# Antibody Fv design against a TusA-related sulfurtransferase

Target, a TusA-related sulfurtransferase from Bacillota: MAKIDVRGMSCPQPILMTKNAIKSNPQSIEVLVDDNTAKNNVSRFLKNSGYQLTIEDMDEEYLIRAKK

Starting Fv, numbered sequentially along each chain: VH: EVQLVESGGGLVQPGGSLRLSCAASGFTSKGGDYNWVRQAPGKGLEWVGEIEIGSGDDTTHYAESVKGRFTISRDDSKNSLYLQMNSLKTEDTAVYYCARIFWFPRRSSNSDYNMDPWGQGTTVTVSS VL: DIVMTQTPLSLSVTPGQPASISCKSSQSLANGFSSRFLNWVLQKPGQSPQRLIYEISKRASGVPDRFSGSGSGTDFTLKISRVEAEDVGVYYCMQVFFGITFGQGTKLEIK

Computed backbone of the complex, before any changes:
């Protein structure tokens, strides 16, 4: 399981950090983001990487939970 | 103001069942990591289990000592969480707390609020 | 499971003197991106537990600046620069890296 906090980071850091975190092929990952662009980009990347997602909307913050 | 209030504790015989409730209020989001933590008399804190609530299916995890006997569930319409305890043992005697614990601080417009609220606890006694 | 080991399990401190509590994890609480998965919780007599320190070193709202947290990897420390009577209670370290586990607790009493 991996957990990464990428709040306050600008493109392309959220995707790059997520990509690096899933190199070990974890069964699950949680990614914390603070804008819609990062949410959409990280979500799309994780879906394309074979994960099923749930996303919690936390009032301008988003917790992306991804499981295989 | 965020609040968690546990209820449903009581005296039960070994092998019995009991359901605890945790009413949540004042939260801006229904999702999150809700946890049950217990404390046996004179002992330290012991994590019991969690429910991860999101926009999809909930996920639950349990401590090995309660796996197969305890089940965490929720009722979104009542903003409440439940701990169903079956096949109770004397070792399950404790004060049971619910807590909303995150691995990260919230960064909302009111970021000074406590991010890990705990309830006041409810007492379960398992005794012949 | 990550095992958290606290030392000492009990402290008796003269008011105004410092106190220090050690917490060690059975594995690193770092994932190459963040290492701030260690909290401290205080349970005062007759009360529910409450968060004292989060992200290793950040004080929760209302916590006096005489409390400080430090550490990394597997080794963490809570310090109280000058103990006051209101500081009595049981202090727990808590990891949130992989599930949740607590240390055994350290009971702080006034001598």
């Amino acid at each position: 399981m991996a957990k990464i906090d990428v709040r306050g980071m600008s493109c392309p850091q959220p995707i790059l950090m997520t990509k690096n975190a899933i190199k070990s092929n974890p069964q699950s990952i949680e990614v914390l983001v603070d804008d819609n662009t990062a949410k959409n980009n990280v979500s799309r990347f994780l879906k394309n990487s074979g994960y099923q997602l749930t996303i919690e909307d936390m009032d301008e913050e988003y917790l992306i939970r991804a499981k295989k | 103001e965020v609040q968690l209030v546990e209820s449903g504790g009581g005296l039960v015989q070994p092998g019995g069942s009991l359901r605890l409730s945790c009413a949540a209020s004042g939260f801006t989001s229904k999702g999150g990591d809700y946890n049950w933590v217990r404390q046996a008399p004179g002992k330290g804190l012991e994590w019991v289990g969690e429910i991860e609530i999101g926009s999809g299916d909930d996920t639950t995890h349990y401590a090995e000592s309660v796996k197969g006997r305890f089940t965490i569930s929720r009722d979104d319409s009542k903003n409440s969480l439940y701990l169903q305890m079956n096949s109770l043992k004397t070792e399950d005697t404790a004060v049971y707390y619910c807590a909303r614990i995150f691995w990260f601080p919230r960064r909302s417009s009111n970021s000074d609020y406590n991010m890990d609220p705990w309830g006041q606890g409810t007492t379960v006694t398992v005794s012949s | 499971d990550i095992v958290m080991t606290q030392t000492p399990l009990s402290l008796s401190v003269t008011p105004g003197q410092p106190a220090s509590i050690s917490c060690k994890s059975s594995q690193s609480l770092a994932n190459g991106f963040s290492s701030r998965f260690l909290n401290w919780v205080l349970q005062k007599p007759g009360q529910s537990p409450q968060r004292l320190i989060y992200e290793i070193s950040k004080r929760a709202s209302g916590v006096p600046d005489r409390f400080s947290g430090s550490g990394s990897g597997t080794d963490f420390t809570l310090k109280i620069s000058r103990v006051e009577a209101e500081d009595v209670g049981v202090y727990y370290c808590m990891q949130v890296f992989f599930g949740i586990t607590f240390g055994q607790g350290t009971k702080l009493e006034i001598k």

All structures and binding outcomes here were computed, and none has been measured.

Round 1. Heavy-chain F104L with light-chain F98Y was predicted to reduce binding relative to the starting design. Heavy-chain Phe104 had rested on the target's hydrophobic Leu32, Met58 and Leu63, and light-chain Phe98 on target Met1. The variant could not be placed reliably. Leucine may have filled that patch less well, but either swap could have been responsible, and both were dropped.

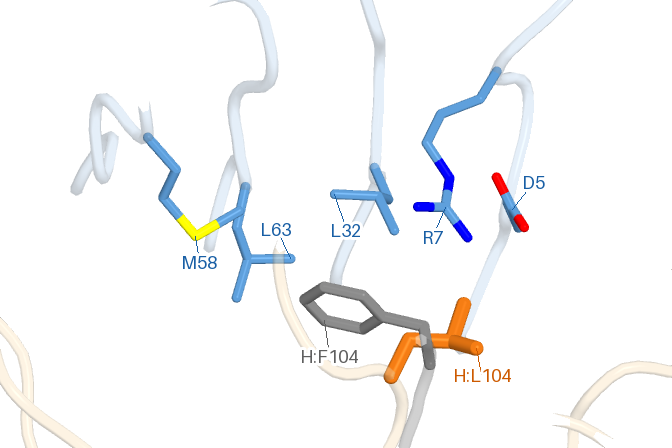
Heavy-chain F104L is shown with the old side chain gray, the new one orange, and target residues including Leu32, Met58 and Leu63 blue. The close-ups each come from a single predicted structure, whose polar contacts are dashed; a bond that most other predictions lack is treated as absent in the text.

Round 2. With heavy-chain F102Y and light-chain G32V, the modelled interaction gained strength over the starting design. Heavy-chain Phe102 had only grazed target Met58, whereas tyrosine lay against target Glu56, Met58 and Leu63 and hydrogen-bonded to Glu56. A hydroxyl suits a carboxylate partner, making this the likelier contributor, as light-chain position 32 made no lasting contact before or after. Both swaps were kept.

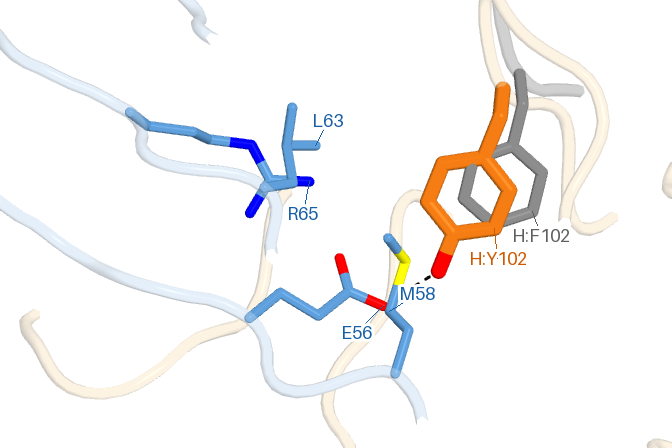
Heavy-chain F102Y is shown beside target Glu56, Met58, Leu63 and Arg65.

Round 3. Under heavy-chain Y102F and R106D, binding was predicted to be strongly disfavored against the best design so far. No dependable bound arrangement emerged. The first swap removed the hydroxyl that reached target Glu56. The second replaced an arginine bonded to the target's Met58 backbone with an acid, which nearby target Asp59 and Glu61 may have repelled. Neither was kept.

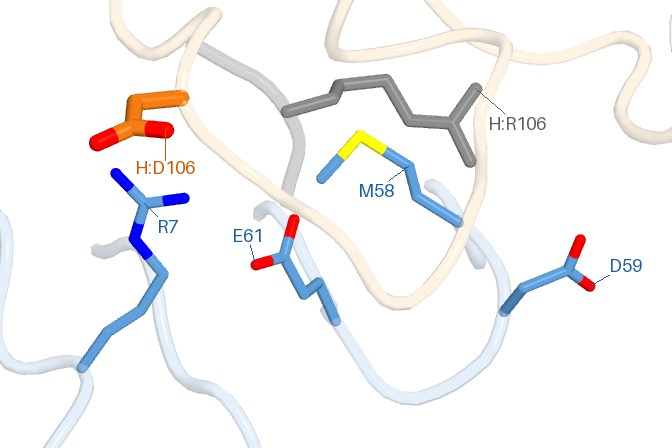
Heavy-chain R106D is laid onto the earlier design's pose, near target Met58, Asp59 and Glu61.

Round 4. In terms of predicted binding, heavy-chain I101L with S108K was an improvement over the best design so far. Neither position had made steady contact, and Leu101 still made none, but Lys108 reached target Glu61, plausibly helped by opposite charge. Heavy-chain Arg106 also traded packing against target Met58 for contact with Asp59 and a hydrogen bond to its backbone. Both swaps were carried forward.

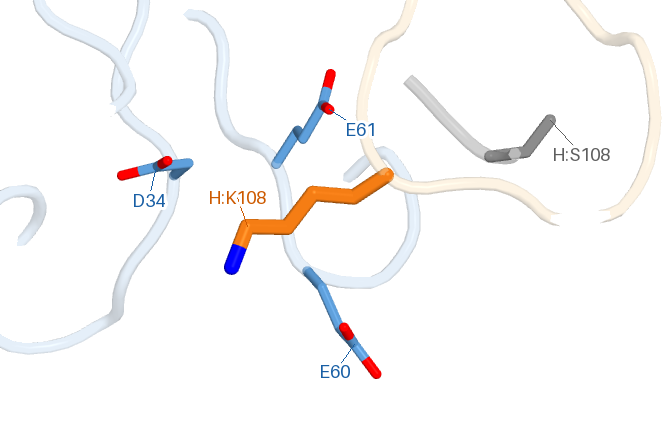
Heavy-chain S108K is shown with target Asp34, Glu60 and Glu61.

Round 5. Consider heavy-chain I53N and F104Y with light-chain F97L, which greatly worsened computed binding. Heavy-chain Tyr104 hydrogen-bonded to target Glu56 and Arg65 but gave up Leu32, while the other two swapped positions remained marginal contacts. The Fv shifted, and heavy-chain Ser55 lost its hydrogen bonds to target Ile55. The new hydroxyl may have drawn the ring toward polar partners at the expense of overall fit. All three swaps were dropped.

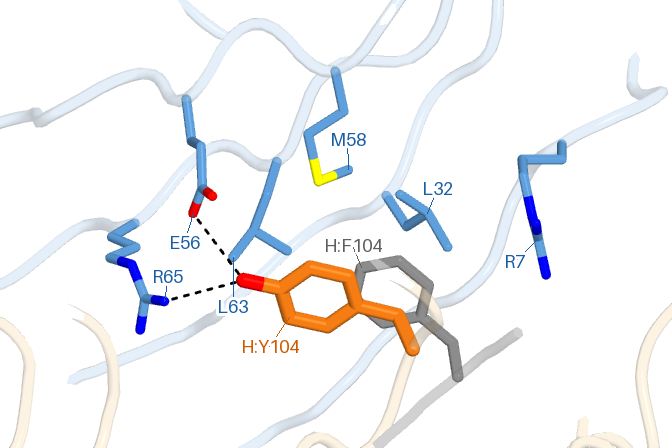
Heavy-chain F104Y is shown among target Leu32, Glu56, Met58, Leu63 and Arg65.

Round 6. Heavy-chain Y102D with R106H reduced predicted binding relative to the best design so far. Aspartate lost tyrosine's contacts with target Glu56, Met58 and Leu63, a surface that seemed ill suited to a short acid. Histidine touched target Met58 but lacked arginine's hydrogen bonds to the Met58 and Asp59 backbone. Both swaps were discarded.

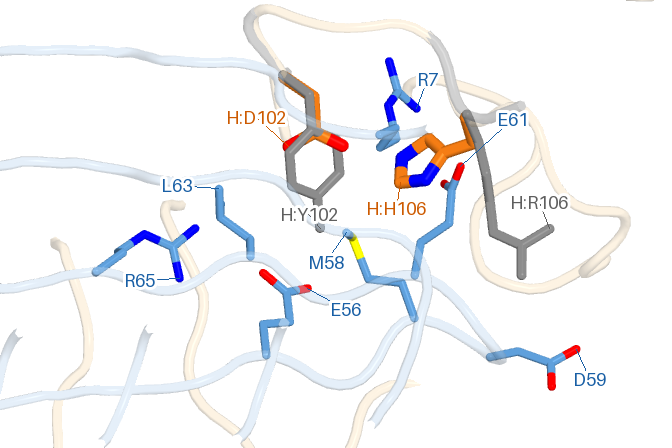
Heavy-chain R106H and Y102D are shown with target Glu56, Met58, Asp59, Glu61 and Leu63.

Round 7. With heavy-chain G56S and W103Y, the modelled interaction lost much of its strength. Heavy-chain Trp103 had covered target Lys3, Asp5 and Leu32 while hydrogen-bonding to Glu30, and heavy-chain Gly56 had skimmed target Leu53 and Thr54. The variant's placement was uncertain. Tyrosine may have been too small to do both of tryptophan's jobs, though losing a flexible glycine could also have mattered. Neither swap stayed.

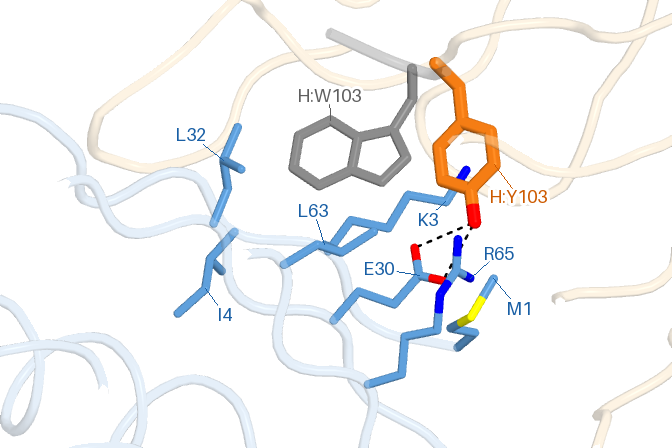
Heavy-chain W103Y is shown beside target Lys3, Ile4, Glu30 and Leu32.

Round 8. Under heavy-chain D57K and F104V, binding was expected to be heavily disfavored. Heavy-chain Asp57 had bonded through its backbone to target Thr54, and valine probably lacked phenylalanine's reach across target Leu32, Met58 and Leu63. No trustworthy complex was obtained to test that reading, and the best design so far stood.

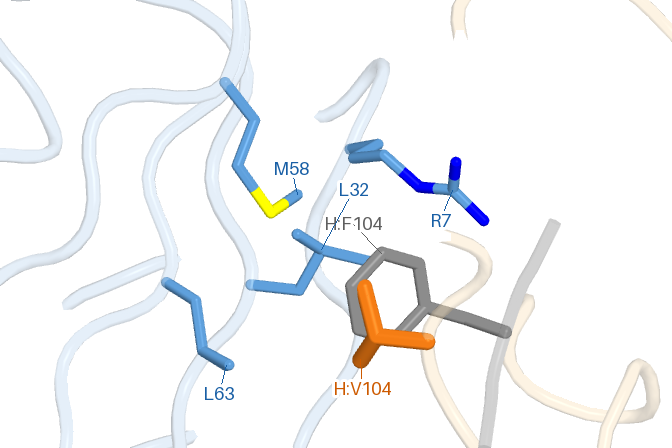
Heavy-chain F104V is shown with target Arg7, Leu32, Met58 and Leu63.

Round 9. For predicted binding, heavy-chain E52R with T59S was neither a clear gain nor a clear loss. Heavy-chain Glu52 had formed a salt bridge with target Arg65 while sitting near the like-charged Glu30. Arginine bridged to target Glu30 instead and lay against Arg65, so each charge apparently met one attractive and one repulsive neighbor. Heavy-chain position 59 only brushed target Lys67 either way. Neither swap was adopted.

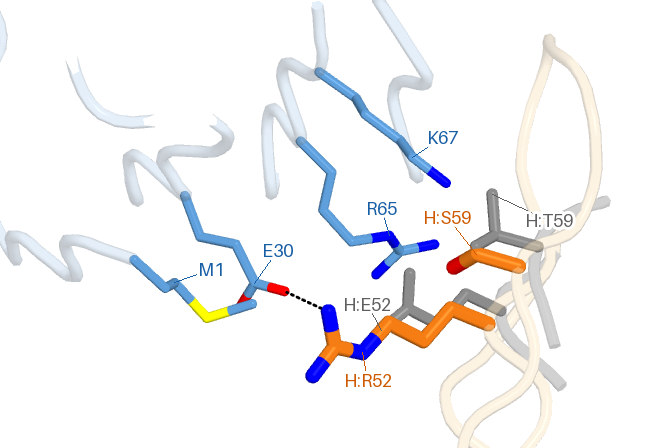
Heavy-chain E52R and T59S are shown near target Glu30, Arg65 and Lys67.

Round 10. Consider heavy-chain Y102F with R106Y, which sharply worsened computed binding. The model found no convincing placement. Phenylalanine again lacked the hydroxyl for target Glu56, while the new tyrosine lacked the charge and flexibility that had probably suited arginine to the target's Met58, Asp59 and Glu61 loop. The effects could not be separated, and both swaps were dropped.

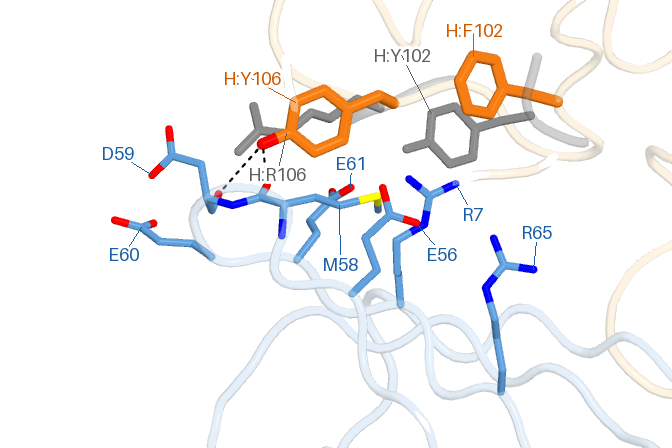
Heavy-chain R106Y and Y102F are shown with target Glu56, Met58, Asp59 and Glu61.

Round 11. Heavy-chain G31A with R106G was predicted to reduce binding relative to the best design so far. Alanine firmed up a faint contact with target Glu56, but glycine lost arginine's hydrogen bonds to the target's Met58 and Asp59 backbone. Heavy-chain Arg107 also lost its salt bridge to target Asp5. These losses apparently outweighed new contacts elsewhere, including those with target Lys67, and neither swap was kept.

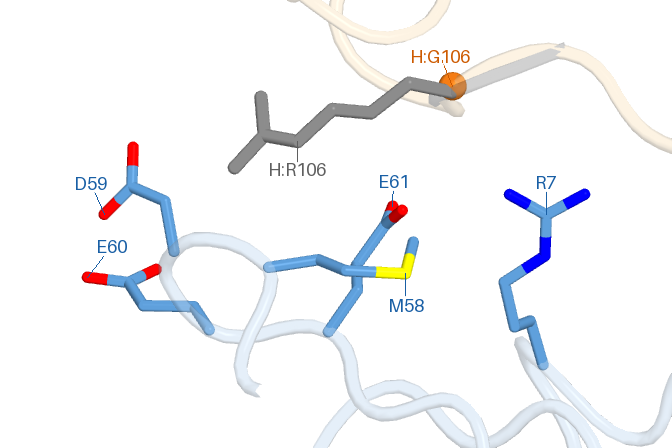
Heavy-chain R106G is shown beside target Arg7, Met58, Asp59 and Glu61.

Round 12. With heavy-chain D33Y and D57P, the modelled interaction became far weaker. Tyrosine removed the charge that had paired with target Arg65. Proline, which restricts the backbone and lacks an amide hydrogen, replaced a residue whose backbone had bonded to target Thr54. Either could have hurt, but the bound arrangement was too uncertain to tell. Both were discarded.

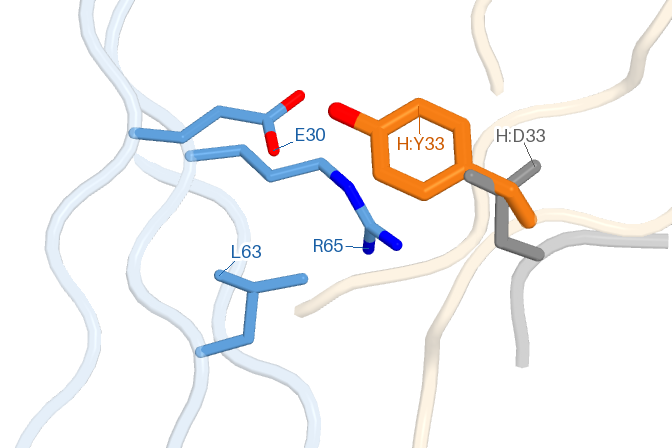
Heavy-chain D33Y is laid onto the earlier design's pose, near target Glu30, Leu63 and Arg65.

Round 13. Under light-chain A30L, A60D and F97L, binding was predicted to be favored over the best design so far. Light-chain Phe97 had hardly reached target Lys3, whereas leucine nestled against it and made a backbone hydrogen bond. The other two positions made no lasting contact, and heavy-chain Lys108 lost touch with target Glu61. Leucine may have let its loop sit closer, although it had not done so in round 5's shifted complex and was never tested alone. All three swaps were kept.

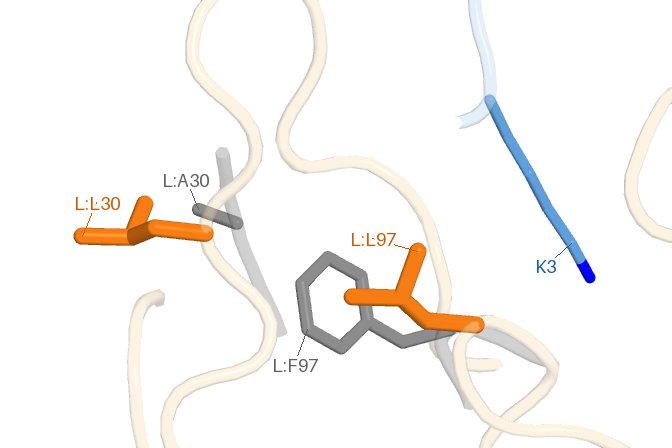
Light-chain F97L and A30L are shown with target Lys3.

Round 14. In terms of expected binding, heavy-chain S55T with R107K was about level with the best design so far. Threonine preserved serine's hydrogen bonds to target Ile55. Lysine, like arginine, lay against target Arg7 and bonded through its backbone to Glu61, though it lost the packing against Glu61. Retaining the hydroxyl and the backbone bonds probably explained the tolerance. Neither swap was adopted.

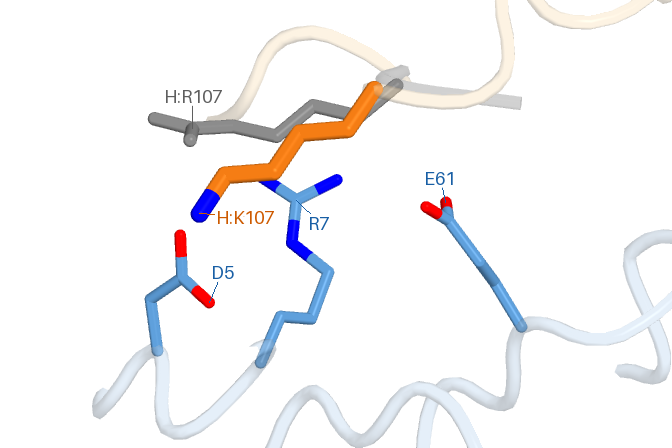
Heavy-chain R107K is shown near target Asp5, Arg7 and Glu61.

Round 15. Consider heavy-chain S55T and K108R with light-chain F37L, which left predicted binding essentially unchanged. Threonine again held target Ile55, heavy-chain position 108 went from faint contact to none, and light-chain Leu37 met target Lys3 as phenylalanine had. Light-chain Leu97 lost its hold on target Lys3, perhaps offset by a new hydrogen bond there from light-chain Ser34. None was carried forward.

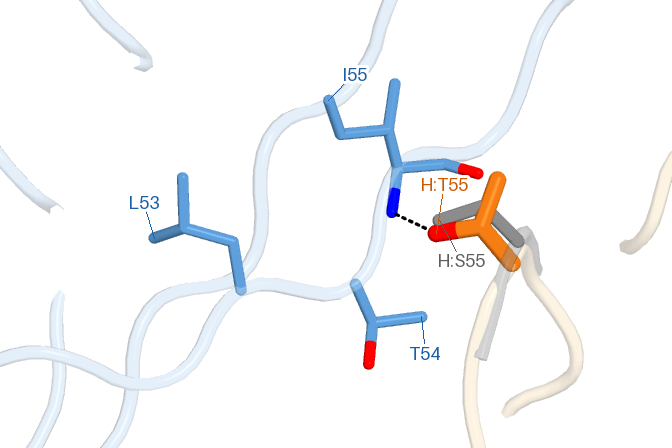
Heavy-chain S55T is shown beside target Leu53, Thr54 and Ile55.

The best design overall came from round 13, carrying heavy-chain I101L, F102Y and S108K and light-chain A30L, G32V, A60D and F97L. It was predicted to bind far better than the start, with moderate confidence in its interface.

Final sequence: VH: EVQLVESGGGLVQPGGSLRLSCAASGFTSKGGDYNWVRQAPGKGLEWVGEIEIGSGDDTTHYAESVKGRFTISRDDSKNSLYLQMNSLKTEDTAVYYCARLYWFPRRKSNSDYNMDPWGQGTTVTVSS VL: DIVMTQTPLSLSVTPGQPASISCKSSQSLLNVFSSRFLNWVLQKPGQSPQRLIYEISKRDSGVPDRFSGSGSGTDFTLKISRVEAEDVGVYYCMQVLFGITFGQGTKLEIK

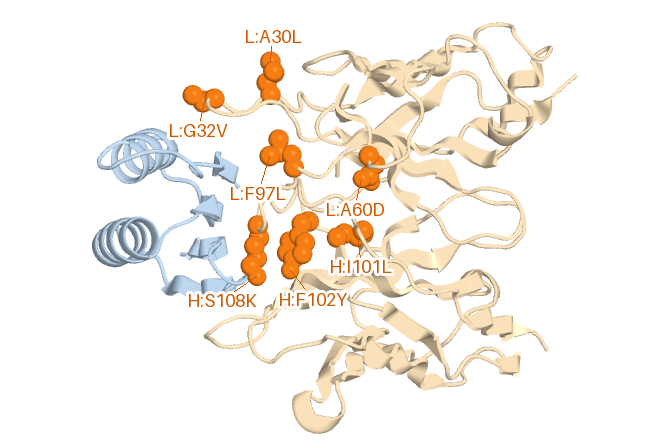
The whole final complex is shown with the target pale blue, the binder pale orange and side chains that differ from the start as orange spheres.

The predictions favored an aromatic core in heavy-chain CDR3: Tyr102 offering a hydroxyl to target Glu56, Trp103 spanning target Lys3 to Asp5 and bonding to Glu30, and Phe104 covering target Leu32, Met58 and Leu63. They also favored a long, positive arginine at heavy-chain 106, beside the target's acidic loop. Around this core, a small hydroxyl residue at heavy-chain 55 held the target's Ile55 backbone, and heavy-chain 52 accepted either charge. Hydrophobic light-chain residues completed the site, with Phe33 against target Ile4, Met17 and Asn20, and light-chain Phe37 and Leu97 against target Lys3.

The predictions argued against shrinking heavy-chain Trp103 or Phe104, adding a hydroxyl to Phe104, or replacing Tyr102, Arg106, Asp33 or Asp57 in that chain. Because the swaps always came in groups, these preferences remained inferences, best supported at heavy-chain 102, 104 and 106, where several variants agreed.